Side-chain swaps in a nanobody against a Planctomycetia universal stress protein

The target is a universal stress protein from Planctomycetia, possibly a single domain of it.

Target sequence: MSLFTGKALVVPWDFSEMSQASLQKAIDCVDDPSLIRVVHVATLPPAGEPGVLWGTVTEDSIAEHCQESFAKYCQGKPGYDRVTFTTLFGDPGSQITEYAENENAELIIISSHGHTGLAHLFIGSVAERVVRLAHCPVLVLRS

Starting nanobody, numbered sequentially along the chain: EVQLVESGGGLVQAGGSLRLSCVASGIPFDPFFMAWYRQPPGNERDWVATIVDDHTKYADSVKGRFTVSRDNAKNTLYLQMNSLEPEDTATYYCWDYIFDIWGQGTLVTVSS

Backbone model:
């Protein structure tokens, strides 16, 4: 029996092993993977970076490549073909929590650390901000 | 964990060549926007070359001598460095935009 009411579950994604574990946990927790909203928050390259200066790097091109990378990860994994993937831009904490609110999510499932997590910290800065800012329950997975 | 590991550095005579590799490991990697930077001893990190999809661009100081390429099947970015000069002495780093990560660097020393 699912613990969830059929509303969206938001899974922040940064391509790390910990975010992979968060997605697998979400898959394990629901009957219908189409409820799962995987969200990645990207940043634009710094001003002055050569790619930005010649206009080949746009939000659309970044989102397309993130989607392609996520799709490759999902190949051959049961249920993964039914999750949705969205790329957002800006501050990860605020973007994740705003997205969850807009999707009327009942839960955010996030790892305690991402690809830049510091091992000596109890909780990473993105997860800490999400816990503080979210208007829905947050499940923090620890390694 | 996504990691970038550079290799191929070493000591080489002026006029020589080296090929650097940057191997990405971790989750499936779709190279999109990657770059090579270098940090000469006692100086800040300088941009060397960028690859975005199939487009490449080079700093003026290396244009014509350095070539960036990649092998997606091996998740590897390469920097072919020809006609090396002592001014090319530096620790060379690869950088990936999607993950916003750097490798640990590989030292290239060009002796005169």
């Amino acid at each position: 029996m699912s613990l969830f009411t059929g509303k969206a579950l938001v899974v922040p994604w940064d391509f790390s092993e910990m975010s992979q574990a968060s997605l697998q946990k979400a898959i394990d927790c629901v009957d219908d993977p189409s409820l799962i909203r995987v969200v990645h928050v990207a940043t634009l390259p710094p001003a002055g970076e050569p790619g930005v200066l010649w206009g080949t790097v746009t939000e659309d091109s970044i989102a397309e490549h993130c989607q392609e990378s996520f799709a490759k990860y999902c190949q051959g994994k049961p249920g993964y073909d039914r999750v949705t993937f969205t790329t957002l831009f800006g501050d990860p904490g605020s973007q994740i929590t705003e997205y969850a609110e807009n999707e009327n999510a009942e839960l955010i499932i996030i790892s305690s650390h991402g690809h830049t997590g510091l091992a000596h910290l109890f909780i990473g800065s993105v997860a800490e901000r999400v816990v503080r800012l979210a208007h829905c329950p947050v499940l923090v997975l620890r390694s | 964990e996504v990691q970038l590991v550079e290799s191929g550095g070493g000591l080489v005579q002026a006029g020589g060549s080296l090929r650097l590799s940057c191997v990405a490991s971790g989750i499936p990697f779709d190279p999109f926007f990657m770059a090579w930077y270098r940090q000469p001893p006692g100086n800040e990190r300088d941009w060397v070359a960028t690859i975005v999809d199939d487009h490449t661009k080079y700093a003026d100081s290396v244009k014509g001598r350095f070539t960036v390429s990649r092998d997606n099947a091996k998740n590897t970015l390469y920097l072919q460095m020809n006609s090396l000069e002592p001014e090319d002495t530096a620790t060379y780093y690869c950088w990936d935009y999607i993950f916003d990560i750097w490798g640990q660097g590989t030292l290239v020393t060009v002796s005169s």

All the structures and binding outcomes here are predictions, and none has been measured.

1. F33Y+T50Y is predicted to be neutral for binding compared with the reference, meaning the best design so far, here the starting nanobody. Binder F33, in CDR1, rests on target loop residues P45 and V57. Tyrosine keeps that packing and adds a hydrogen bond to target E49. In CDR2, T50 has no stable contact, whereas Y50 reaches target P50. The added contacts bring no clear gain, and neither swap is kept.

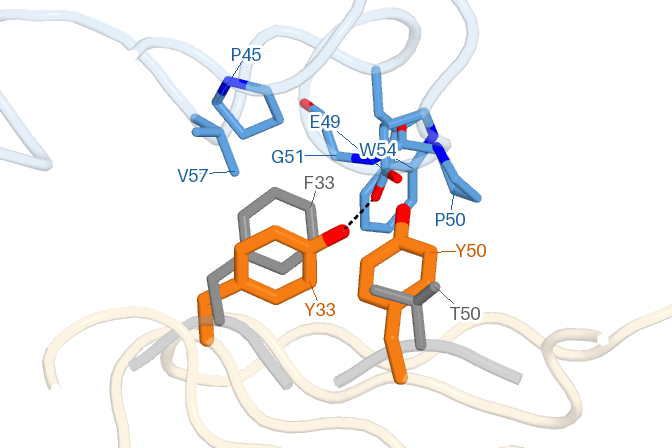
F33Y+T50Y beside target P45, E49, P50, G51, W54 and V57, with old side chains in gray, new ones in orange and target residues in blue. Dashes in these pictures mark polar contacts in a single prediction; a bond that most other predictions lack is treated as absent in the text.

2. The modelled affinity of F33I+V52W roughly equals that of the reference. The smaller I33 still meets target V57 but lets go of P45. In the binder's CDR2, W52 preserves the valine's contact with target V57 and adds a hydrogen bond to T56. A loss and a gain may be cancelling, or neither may matter much. The reference is unchanged.

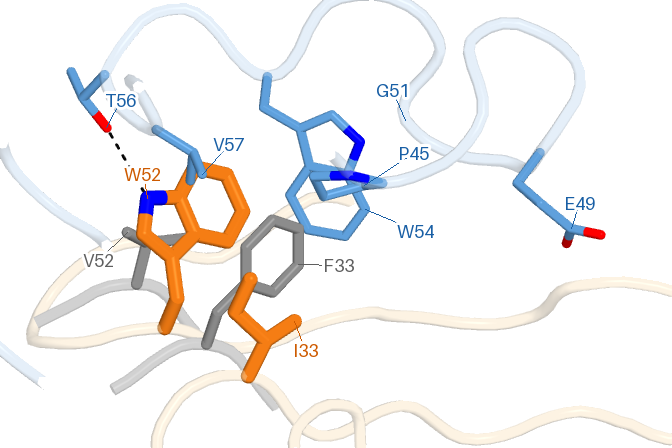
F33I+V52W with target P45, E49, G51, W54, T56 and V57.

3. With F32Y+F99S, predicted affinity improves over the reference. Binder F32, in CDR1, lies against I62 and H65 of a target helix. Tyrosine holds that position, packs on target S61 too, and hydrogen-bonds to S61 and the backbone of T56. In CDR3, S99 only grazes target D14 and F15, giving up the phenylalanine's packing on F15. Binder D30 also loses its salt bridge to target K72. The new contacts point to Y32 as the likelier source of the gain, though it is not tested alone. Both swaps enter the reference.

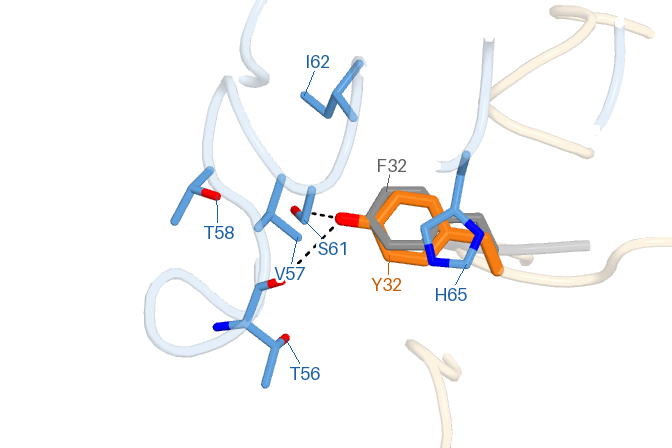
F32Y with target T56, V57, T58, S61, I62 and H65.

4. For binding to the target, Y97R+S99L is predicted to be beneficial. In the binder's CDR3, Y97 hydrogen-bonds to the backbone of target T43 and packs against P45 and I62. Arginine also engages T43 and P45, and its long, positively charged side chain forms a salt bridge with target E49. L99 restores hydrophobic packing on target F15. Nearby, binder F29 gains contact with target F15 and H65, and the salt bridge from binder D30 to target K72 returns. Either swap could explain the improvement, and both are carried forward.

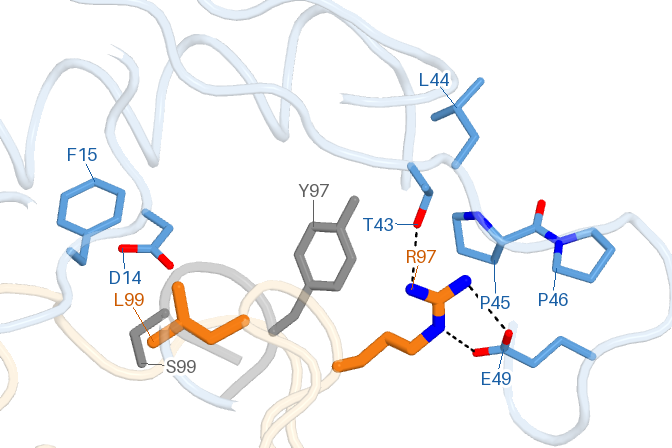
Y97R+S99L with target D14, F15, T43, L44, P45, P46 and E49.

5. The computed affinity of Y32F+R97A trails that of the reference. Binder F32 still lies on target H65, but without a hydroxyl it cannot hydrogen-bond to S61. A97 is too short to do more than brush target T43 and P45, and the salt bridge to E49 disappears. Both swaps remove polar interactions, so the cost cannot be assigned to just one. Y32 and R97 stay.

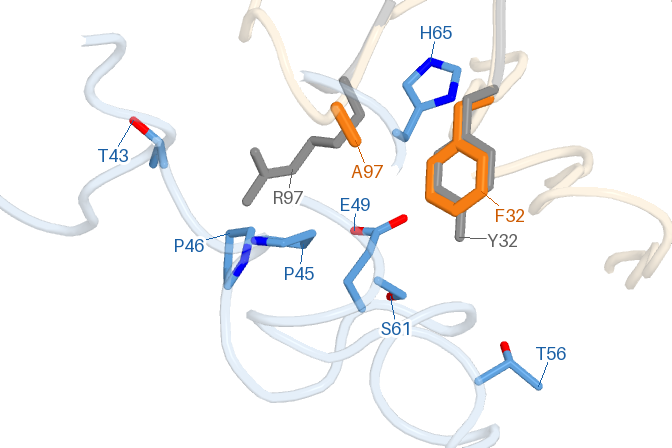
Y32F+R97A with target T43, P45, P46, E49, T56, S61 and H65.

6. With F29Y+Y32I, predicted affinity falls far below the reference. Binder F29, in CDR1, nestles among target F15, H65, C66 and S69, while Y29 retains only F15 and S69. I32 touches target H65 but offers no hydrogen bond to S61. The nanobody shifts, and its E1 loses a backbone hydrogen bond to target E17. The space around position 29 may not accommodate an extra hydroxyl, though losing Y32 could matter as much. Both swaps are dropped.

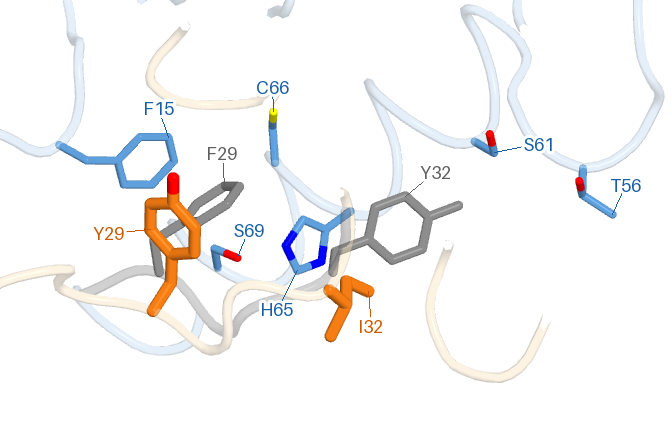
F29Y+Y32I with target F15, T56, S61, H65, C66 and S69.

7. P28R+L99A is predicted to be strongly detrimental to binding. In the reference, binder P28 in CDR1 sits against target F15, Q20 and Y73, and L99 also covers F15. The variant has no reliable modelled placement, so there are no new contacts to interpret. Trading a rigid proline for a large charged residue while trimming the leucine plausibly disturbs the packing around target F15. Since serine at 99 appears in an improved variant, a small residue there may not be the whole explanation. The reference stands.

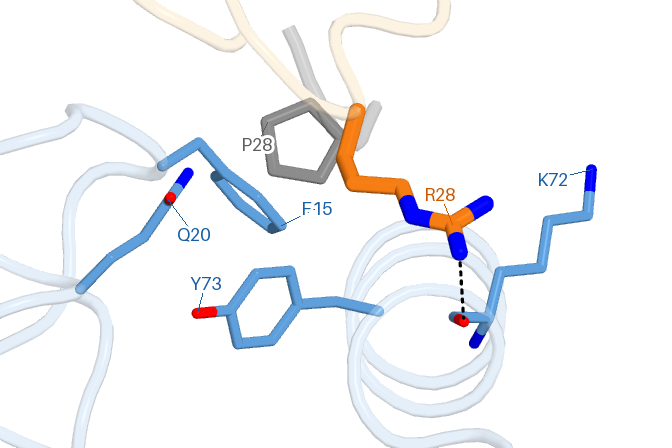
P28R with target F15, Q20, K72 and Y73.

8. The expected affinity of P28H+F29E is lower than that of the reference. Binder H28 finds no lasting partner where proline meets target F15, Q20 and Y73. E29 keeps only target S69, giving up F15, H65 and C66. The nanobody moves, and its F33 slips off target P45 and V57. A carboxylate is probably a poor replacement for a ring in this partly hydrophobic patch, although the proline's loss may contribute. Neither swap is kept.

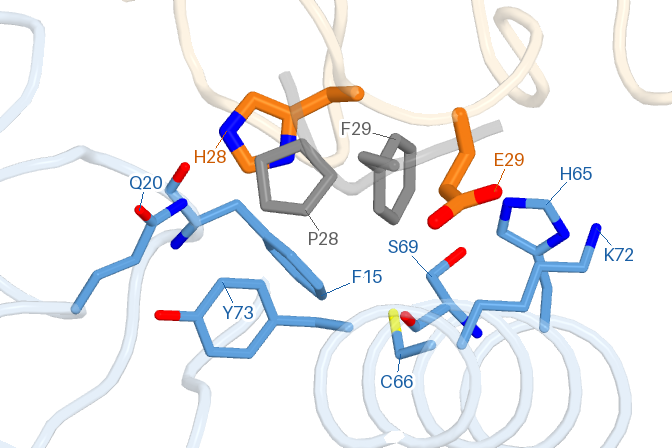
P28H+F29E with target F15, Q20, H65, C66, S69, K72 and Y73.

9. With F33Y+K57Y, modelled affinity rises above the reference. Binder Y33 hydrogen-bonds to target E49 and packs on E49, V57 and I62, leaving P45. In CDR2, K57 touches target G51 and L53, whereas Y57 lies against target W54 and V57 and hydrogen-bonds to T56. The nanobody settles differently, with its Y32 gaining target I62 and the backbone of S61, while its R97 no longer forms the salt bridge to E49. F33Y is also part of neutral variant 1, which hints at a role for Y57, but the partner swap and background both differ. Both tyrosines join the reference.

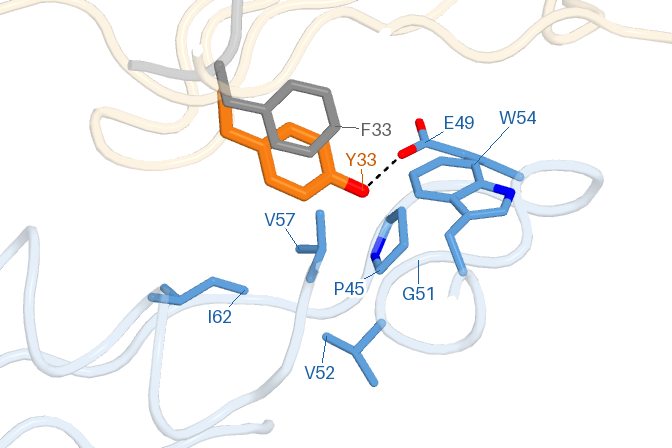
F33Y with target P45, E49, G51, V52, W54, V57 and I62.

10. For binding, Y32F+V52S is predicted to be highly detrimental. Binder F32 keeps target H65 but loses I62 and the hydrogen bonds to S61. Binder S52 scarcely reaches target V57, which valine packs against. As the nanobody shifts, its framework Y37 loses a hydrogen bond to target E49, and its W47 and T50 leave W54. The salt bridge from binder R97 to target E49 reappears without rescuing the variant. The Y32 hydroxyl and hydrophobic bulk at 52 may both help seat the binder, and both stay.

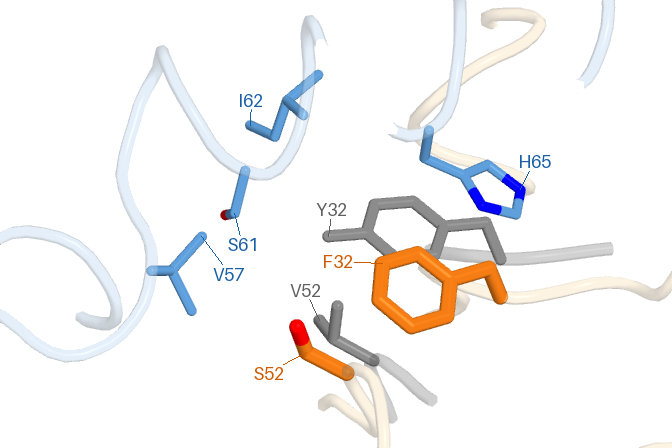
Y32F+V52S with target V57, S61, I62 and H65.

11. The predicted affinity of P31A+R97G lags far behind that of the reference. Binder P31, in CDR1, only skims target H65, and alanine has no stable contact. G97 gives up the hydrogen bond to the backbone of target T43 and most of the contact with P45. Arginine has no salt bridge to lose in this reference, so its value may lie in reaching those residues. Both swaps could also loosen the binder's loops, which contacts alone would not reveal. They are discarded.

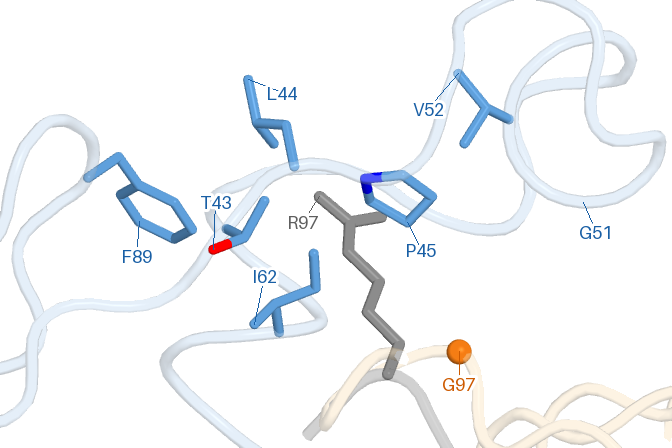
R97G with target T43, L44, P45, G51, V52, I62 and F89.

12. With V52Y+I98S, computed affinity is greatly diminished, and no dependable bound arrangement emerges. In the reference, binder V52 meets target V57, while I98 in CDR3 packs against target F15 and C66 and makes a backbone hydrogen bond to H40. The even larger tryptophan at 52 is tolerated in variant 2, on an earlier background. That makes the loss of the hydrophobic I98 side chain the stronger suspect, without proving it. The reference is retained.

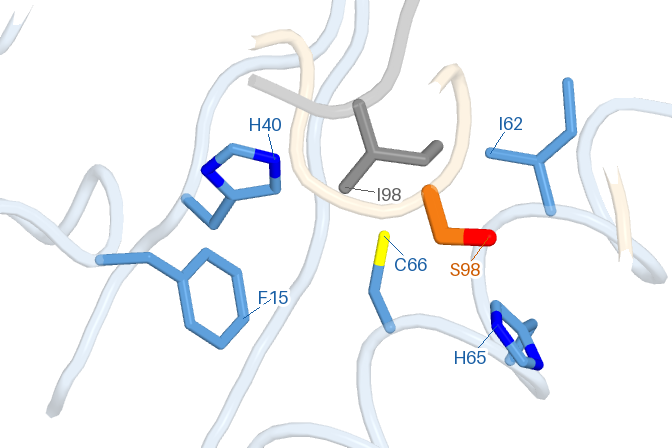
I98S with target F15, H40, I62, H65 and C66.

13. For binding to the target, T50V+Y57G is predicted to be very unfavorable. In this reference, binder T50 hydrogen-bonds to target E49 and touches W54. Valine is similar in size but has no hydroxyl, and it contacts target P50 instead. Binder G57 hardly meets target W54 and loses V57 and T56. In CDR1, Y32 comes off target I62 and Y33 stops packing on E49, suggesting that CDR2 helps position its neighbor. Neither swap survives.

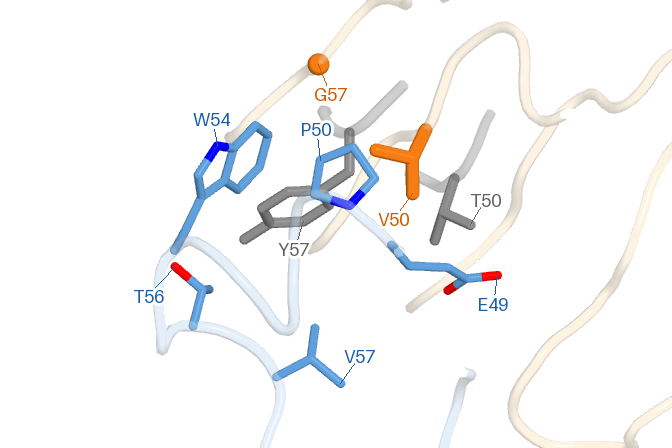
T50V+Y57G with target E49, P50, W54, T56 and V57.

14. The modelled affinity of D30N+Y57K is far below that of the reference. Binder D30, in CDR1, forms a salt bridge with target K72 and a backbone hydrogen bond to H65. The uncharged N30 merely rests against H65. Binder K57 keeps target W54 but loses V57 and the hydrogen bond to T56. The nanobody shifts, and Y32 and Y33 shed the same contacts as in variant 13. That repeated pattern implicates the loss of Y57, though the missing charge may add to it. Both swaps are rejected.

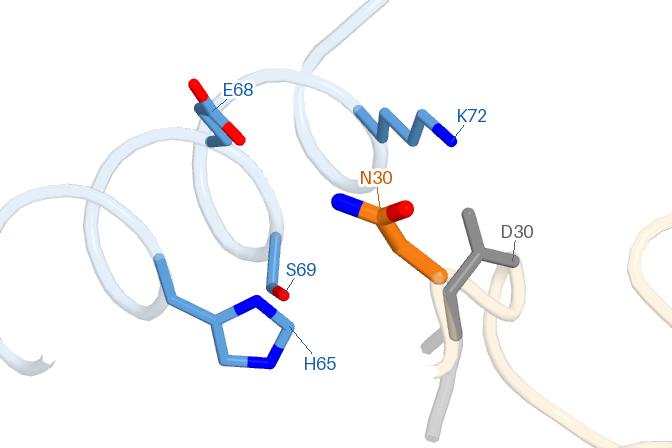
D30N with target H65, E68, S69 and K72.

15. With Y32N+Y33P, predicted affinity drops sharply from the reference. Binder N32 hydrogen-bonds to target H65 but abandons S61 and I62. P33 also touches H65, losing target E49, V57 and I62, and proline may distort CDR1. The salt bridge from binder R97 to target E49 returns, again in a weaker design. These smaller residues apparently cannot span the target's loop and helix as the tyrosines do, and neither is kept.

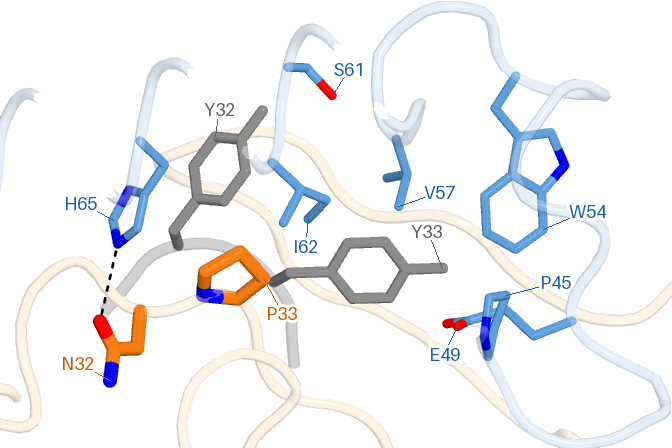
Y32N+Y33P with target P45, E49, W54, V57, S61, I62 and H65.

The best design overall is variant 9, which differs from the start by F32Y+F33Y+K57Y+Y97R+F99L. It is predicted to bind far better than the starting nanobody, with moderate confidence in the modelled interface.

Final sequence: EVQLVESGGGLVQAGGSLRLSCVASGIPFDPYYMAWYRQPPGNERDWVATIVDDHTYYADSVKGRFTVSRDNAKNTLYLQMNSLEPEDTATYYCWDRILDIWGQGTLVTVSS

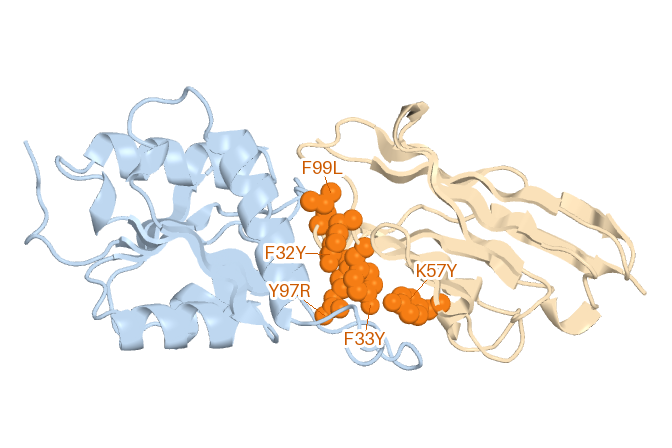
The whole final complex, with the target in pale blue, the binder in pale orange and side chains that differ from the start as orange spheres.

Since every variant pairs two swaps, preferences at single positions remain inferences. The predictions favor side chains that combine a ring with a hydrogen-bonding group along the target's long loop and the helix after it. Binder Y32 serves target S61, I62 and H65, Y33 serves E49, V57 and I62, and Y57 serves W54, T56 and V57. Binder T50 and framework Y37 add hydrogen bonds to target E49, while framework W47 and the hydrophobic residue at 52 pack against the same loop.

Around target F15, the predictions favor nonpolar side chains, chiefly binder I98 and L99, with P28 and F29 left in place. They also favor a long hydrogen-bonding residue at binder 97 to reach target T43 and P45, and an acid at binder 30 facing target K72.

The changes to avoid are those seen in variants predicted to bind more weakly: removing the hydroxyl or ring at 32, putting proline at 33, replacing Y57 with glycine or lysine, cutting 97 down to alanine or glycine, and making 29 or 98 polar. A new hydrogen bond or salt bridge is not enough to predict a gain, especially when the surrounding packing is lost.